Edits to a minibinder against 5-formyltetrahydrofolate cyclo-ligase

The starting design was a 63-residue minibinder that laid two helices against a 5-formyltetrahydrofolate cyclo-ligase from Bacillota. All structures and outcomes below are model predictions, and none was tested experimentally.

Target: MKPKDALRKTLRESRDAMAQDVRLSASAKIAKNALWLASDVQRIGIYLSMKSEVDTIEIITSLLLDHKEVYLPKVQGKDLQWIRIFDFKSLKASSFGVLEPTEGESIDVCDIDLMFIPMLGFDSSLHRVGYGAGFYDRALKNYHGKKIGLCYASGYVDRIDTHPHDIPVDVVITENEIISKHL

Starting design: MRDDSVMARDFYIDRLQGPLERAERELRRYRDGNDDDDDDDIERERLEYIRFFLKARIPRIEA

Computed backbone of the complex, before any changes:
């Protein structure tokens, strides 16, 4: 097993072991700060949370009610396509119960002002441990908007071995703090 | 045994009440769907699906 795969497994197991009420409470604290950071922008890319991920339901619903442009990712081959939603009508459950956009207008990722990014873990340099398929690293390659990671505080690790082309986020929000580079 | 888990769930549910109340308040502007304006029908349907999703989620957490 590659070292990064072992770290992913450890972080995934730790996150899955969190009690649901702890995850939901942490997610609510994260959502408050996420909404504050998104208040100045119009086009937001965000994931629809599944399983033990930081829950994004409050964030998505509040942004939709504020008439923000909300874009959900849809896997297209090795890449993410970003599809606008207006509500939850056009979402269909997959075989895993995860809601995915079935139709909608796509946007070039470069036109998204702010992106909320899922992760298993992060380090002090704001590199992230993702799920291993590289979707966000490819999506972020030419992206110049705000990159905001959503992660539980327990996902902090001392060091992440990185490939030279791995792209750190600008900010990580945990239930305890907003962590940014000193820039 | 402490009720910390109940308090944590209540906090999450309370955060969802805000968007739910917003959707319900805005829906009161569309009394019966007898509106000739297509834009009003689209907005009402949008709000109804947001409300429905939130209303379905809250009982699932409380269970």

The binder's first helix ran from target Asp21 past Asp55 and Glu58 to Leu65 and Asp66. Its second helix lay over target Ile57, Thr61, Leu64 and the loop from Phe86 to Lys89. Each variant was built on, and compared with, the best design so far, called the reference.

1. In this model, Y12F appeared to weaken binding. Tyr12, in the binder's first helix, had packed against target Leu24 and Asp55 and hydrogen-bonded to the latter. Phenylalanine lacks the hydroxyl, which may have mattered in this setting, but the variant could not be placed reliably on the target.

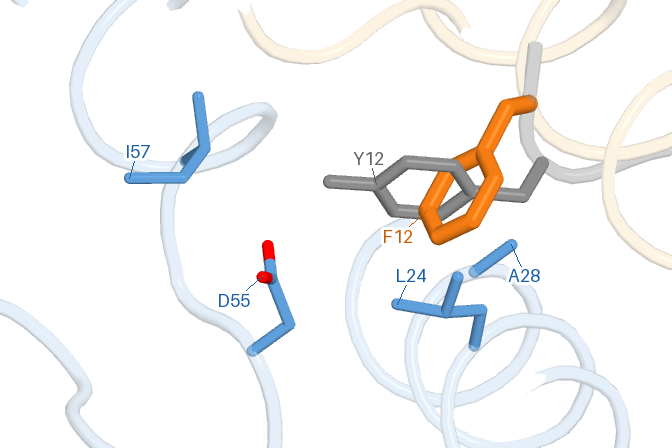
Y12F overlaid on the earlier design's pose near target Leu24, Ala28, Asp55 and Ile57, with the old side chain gray, the new one orange and target residues blue. Here and below, any dashes link polar atoms that lie close in one sampled model; the text follows the consensus of the predictions, so the two can differ.

2. With R9M + A23F, the complex was predicted to be less stable. In the first helix, Arg9 had rested against target Asp21, while Ala23 only grazed target Leu65. No dependable pose emerged; lost charge beside the aspartate or added bulk at position 23 could have been responsible.

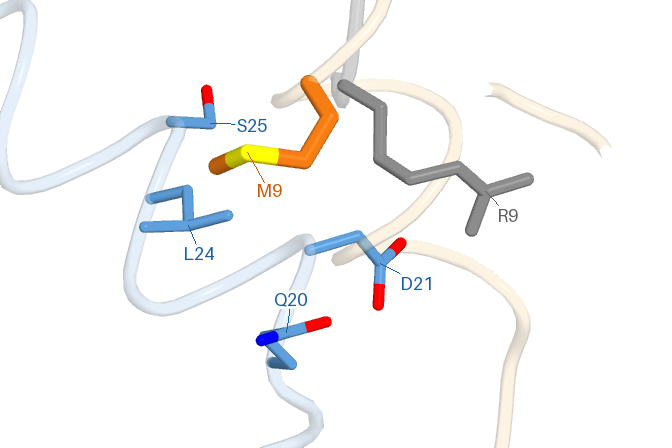
R9M overlaid on the earlier design's pose near target Gln20, Asp21, Leu24 and Ser25.

3. Variant R46F was modelled as a poorer binder. Arg46, in the second helix, had hydrogen-bonded to target His67 and the Leu64 backbone and packed against Phe86. A phenyl ring can form neither bond, a plausible reason for the decline, although the new pose was uncertain.

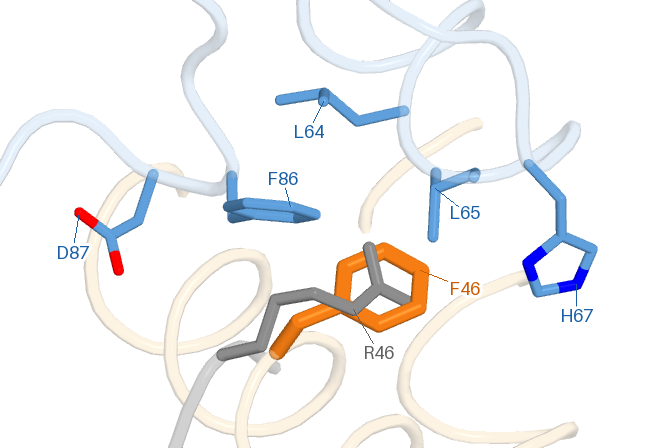
R46F beside target Leu64, Leu65, His67, Phe86 and Asp87.

4. For R9Y + P19K, predicted binding was weaker than that of the reference. Arg9 again gave up its charge beside target Asp21, and a long lysine replaced Pro19, which had lightly brushed target Thr61, Ser62 and Leu65 from the first helix. The pose was too uncertain to implicate either edit.

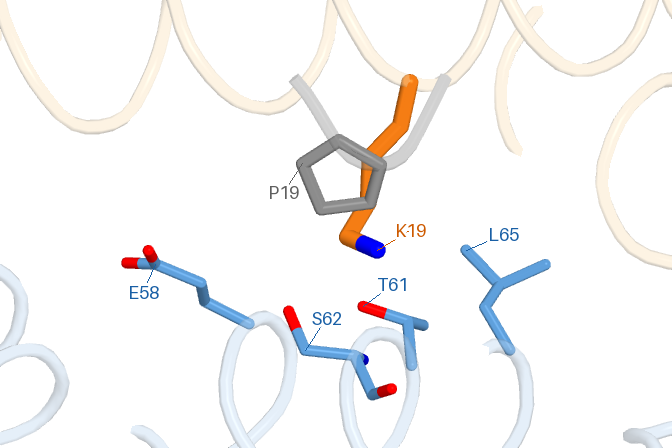
P19K overlaid on the earlier design's pose near target Glu58, Thr61, Ser62 and Leu65.

5. P19N + I61A drew a prediction of greatly improved binding and became the reference. Asn19 hydrogen-bonded to target Thr61 and Ser62 and packed against Leu65, whereas Ala61, in the second helix, gave up the isoleucine's contact with target Leu24. Binder Tyr12 and Leu16 gained packing on target Ala28 and Ile57, respectively, while binder Ala8 lost its packing on target Asp21 and binder Arg57 its salt bridge to target Asp55. A short amide suits two neighbouring hydroxyls, and removing proline may have steadied the helix, but neither edit was tested alone.

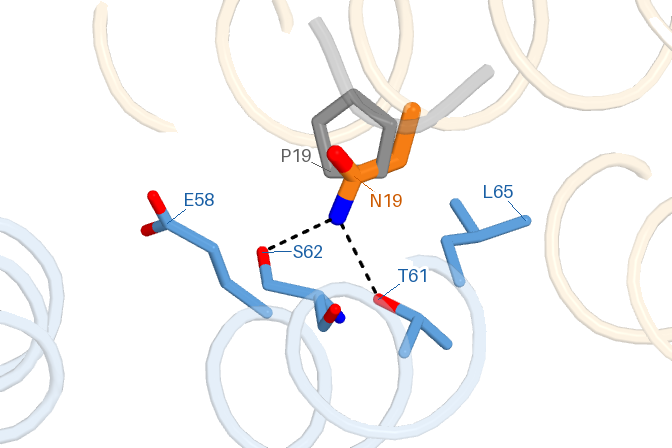
P19N beside target Glu58, Thr61, Ser62 and Leu65.

6. In the model, N19L + R22N left binding far weaker, with no reliable pose. Leucine could not reproduce the bonds from Asn19 to target Thr61 and Ser62. Arg22, one turn along, had packed on target Leu65, bonded to its backbone and paired with Asp66, a role for which asparagine lacks the charge and probably the reach. Either loss could have contributed.

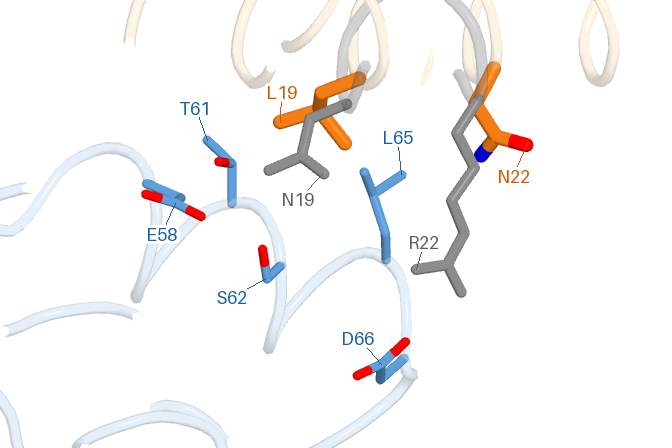
N19L + R22N overlaid on the earlier design's pose near target Glu58, Thr61, Ser62, Leu65 and Asp66.

7. With F11Y + Y30L, the complex was expected to be more stable, and both edits were carried forward. In the first helix, Tyr11 packed on target Ala28 as phenylalanine had, and position 30 held no lasting contact before or after. Binder Ala8 lost its packing on target Ser25. The contacts did not explain the gain.

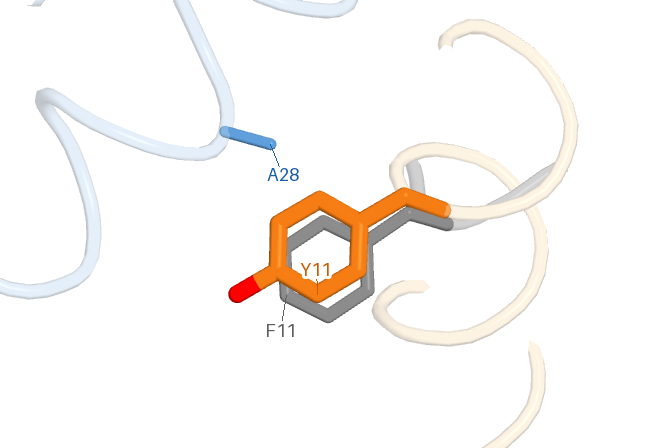
F11Y beside target Ala28.

8. Variant A8N + R46F was modelled as a much poorer binder and could not be positioned with confidence. Ala8, in the first helix, had only skimmed target Asp21 and Ser25. Removing the bonds from Arg46 to target Leu64 and His67 was the likelier cause, since R46F had already been unfavorable alone, though A8N may have added to it.

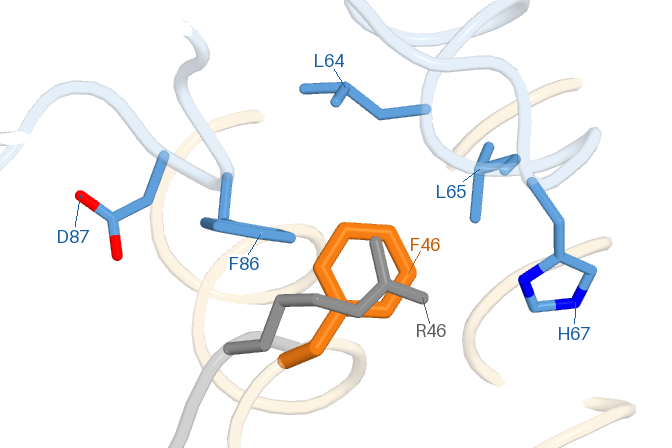
R46F beside target Leu64, Leu65, His67, Phe86 and Asp87.

9. For Y12F + R57H, computed binding was on par with the reference, which was retained. Phe12 kept the packing on target Leu24, Ala28 and Asp55 but lost the hydrogen bond. His57, in the second helix, bonded to that aspartate and still packed on target Ile57, while binder Arg60 and Ala61 gained backbone hydrogen bonds with target Gln20. Histidine may have stood in for the hydroxyl, although the reference had also changed since variant 1.

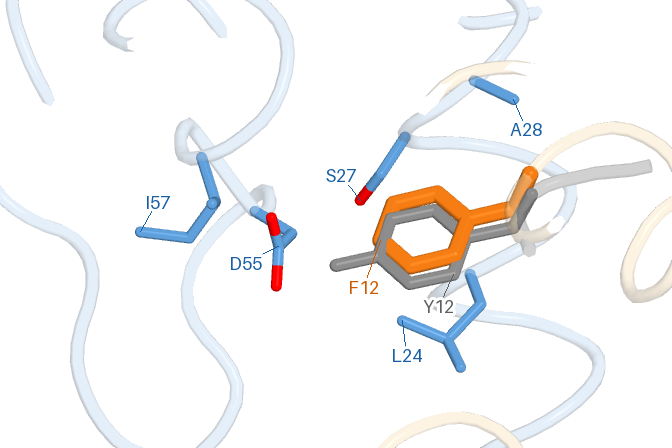
Y12F beside target Leu24, Ser27, Ala28, Asp55 and Ile57.

10. A8R drew a prediction of essentially unchanged binding and was not kept. Where alanine had made only glancing contact, Arg8 packed against target Asp21, Val22 and Ser25 and formed a salt bridge with Asp21. At this edge of the interface, the cost of desolvating and ordering a flexible side chain may have offset the charge pairing.

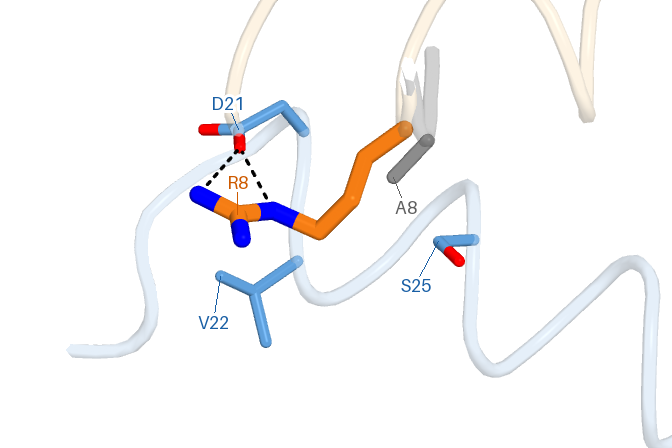
A8R beside target Asp21, Val22 and Ser25.

11. In this model, R46F + F52S appeared to weaken binding greatly. Phe46 packed on target Leu64 and Leu65 but lost the arginine's hydrogen bonds and its contact with Phe86. Position 52, in the second helix, had no persistent contact in either form. Binder Ser5 and Tyr49 gained hydrogen bonds to target Asp21 and the Phe88 backbone, respectively, while binder Leu16 and Ile50 lost packing. Nonpolar contact seemed a poor substitute for Arg46, though F52S might also have disturbed the binder's fold.

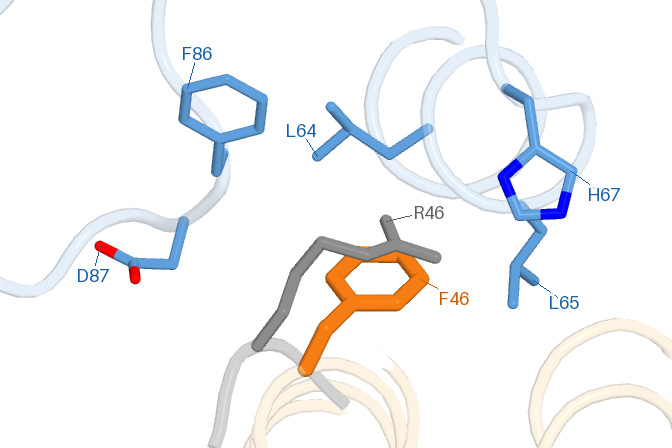
R46F beside target Leu64, Leu65, His67, Phe86 and Asp87.

12. With P59A, the complex was predicted to be more stable, and this variant became the reference. Neither residue made sustained contact with the target, and the bond from binder Arg46 to target His67 disappeared, so contacts did not account for the gain. Alanine restores the backbone amide hydrogen that proline lacks and may have steadied the end of the second helix.

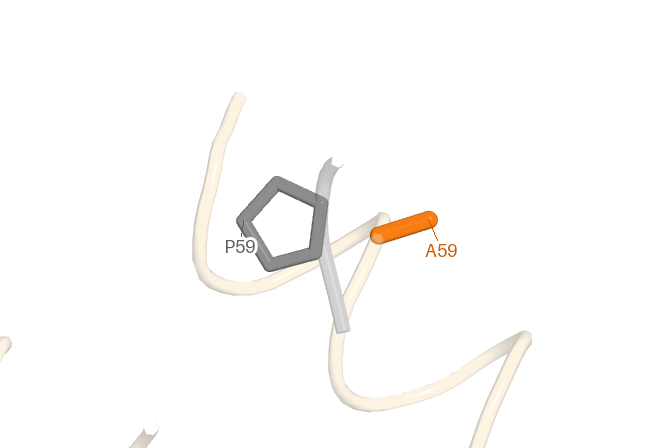
P59A, with no target residue close enough to be drawn.

13. Variant A8R + E45D was modelled as equivalent to the reference and was not kept. Ala8 had by then regained its packing on target Asp21, whereas Arg8 only brushed Asp21 and Ser25. In the second helix, the shorter Asp45 lost the salt bridge from Glu45 to target Lys89, suggesting that this pair contributed little.

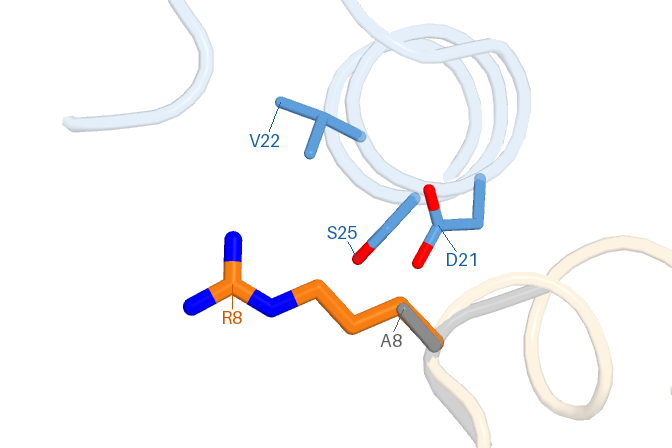
A8R beside target Asp21, Val22 and Ser25.

14. For F53V, predicted binding matched that of the reference, which stayed in place. Phe53, in the second helix, had packed on target Ile57 and Phe88; valine reached only Phe88. Binder Tyr11, Arg15 and Ile50 gained packing on target Lys29, Lys32 and Thr61, respectively, perhaps compensating for the smaller side chain.

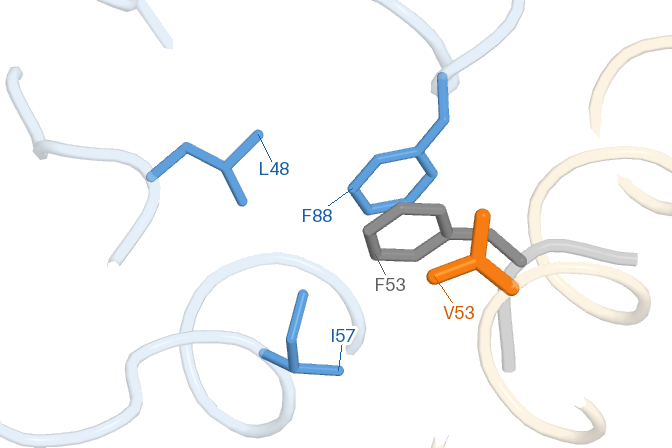
F53V beside target Leu48, Ile57 and Phe88.

15. R15G + R57H drew a prediction of little change in binding and was not adopted. Gly15, in the first helix, lost the arginine's packing and salt bridge with target Glu58, and binder Tyr11 and Tyr12 slipped off target Ala28. His57 kept the packing on target Ile57 without bonding to Asp55. The contacts left unclear why these losses were tolerated.

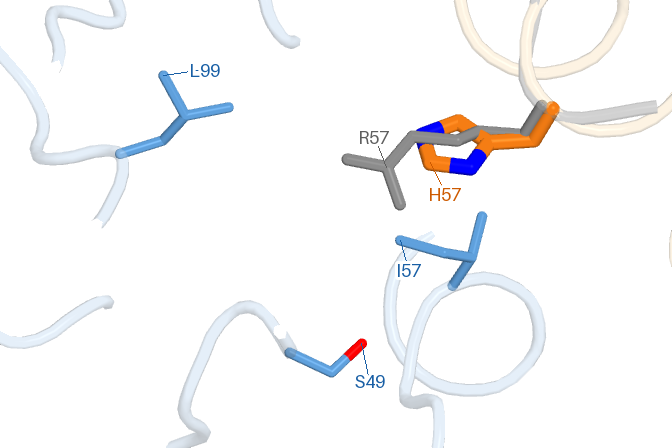
R57H beside target Ser49, Ile57 and Leu99.

16. In the model, R46L + R57V left binding weaker. Leu46 still packed on target Phe86 but could not bond to the Leu64 backbone, while Val57 preserved contact with target Ile57. Binder Glu45 lost its bridge to target Lys89, and binder Ile50 traded packing on target Asp87 for Thr61. The result fitted a need for a hydrogen-bond donor at position 46, although R57V could have contributed.

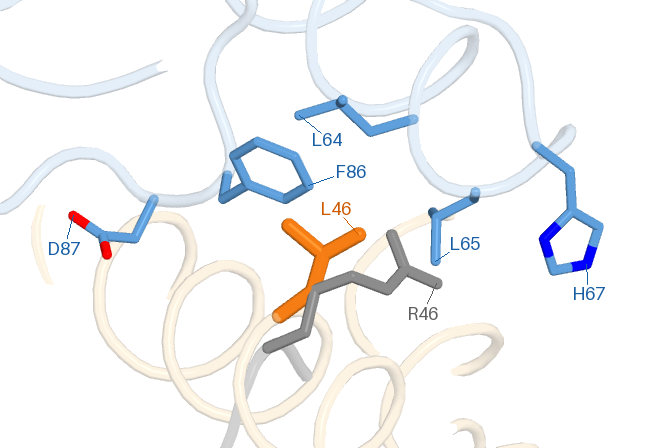
R46L beside target Leu64, Leu65, His67, Phe86 and Asp87.

The best design was variant 12, carrying F11Y + P19N + Y30L + P59A + I61A. It had a confidently modelled interface and was predicted to bind far better than the starting design.

Final design: MRDDSVMARDYYIDRLQGNLERAERELRRLRDGNDDDDDDDIERERLEYIRFFLKARIARAEA

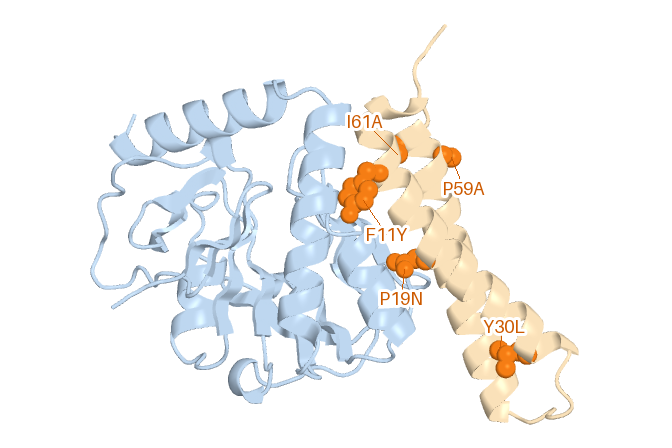
The final complex, with the target pale blue, the binder pale orange and side chains that differ from the start as orange spheres.

Overall, the predictions favored polar anchors around the target segment from Thr61 to Asp66: a short amide at binder position 19 for Thr61 and Ser62, Arg22 for Asp66, and Arg46 for the Leu64 backbone. The evidence was clearest for Arg46, since positions 19 and 22 were edited only in pairs. Binder Leu16, Ile50, Phe53 and Leu54, of which only Phe53 was varied, supplied nonpolar packing over target Ile57, Thr61, Leu64, Leu65 and Phe88. The results also favored an aromatic ring at binder position 12 against target Leu24 and Ala28, with a donor nearby for Asp55, and alanine over proline at binder position 59.

Salt bridges from binder positions 8, 15 and 45 appeared optional, and position 53 accepted a smaller hydrophobe. The predictions argued against hydrophobic replacements for Arg46, against removing the polar contacts of Asn19 and Arg22 together and, more tentatively, against taking away the positive charge of Arg9 beside target Asp21.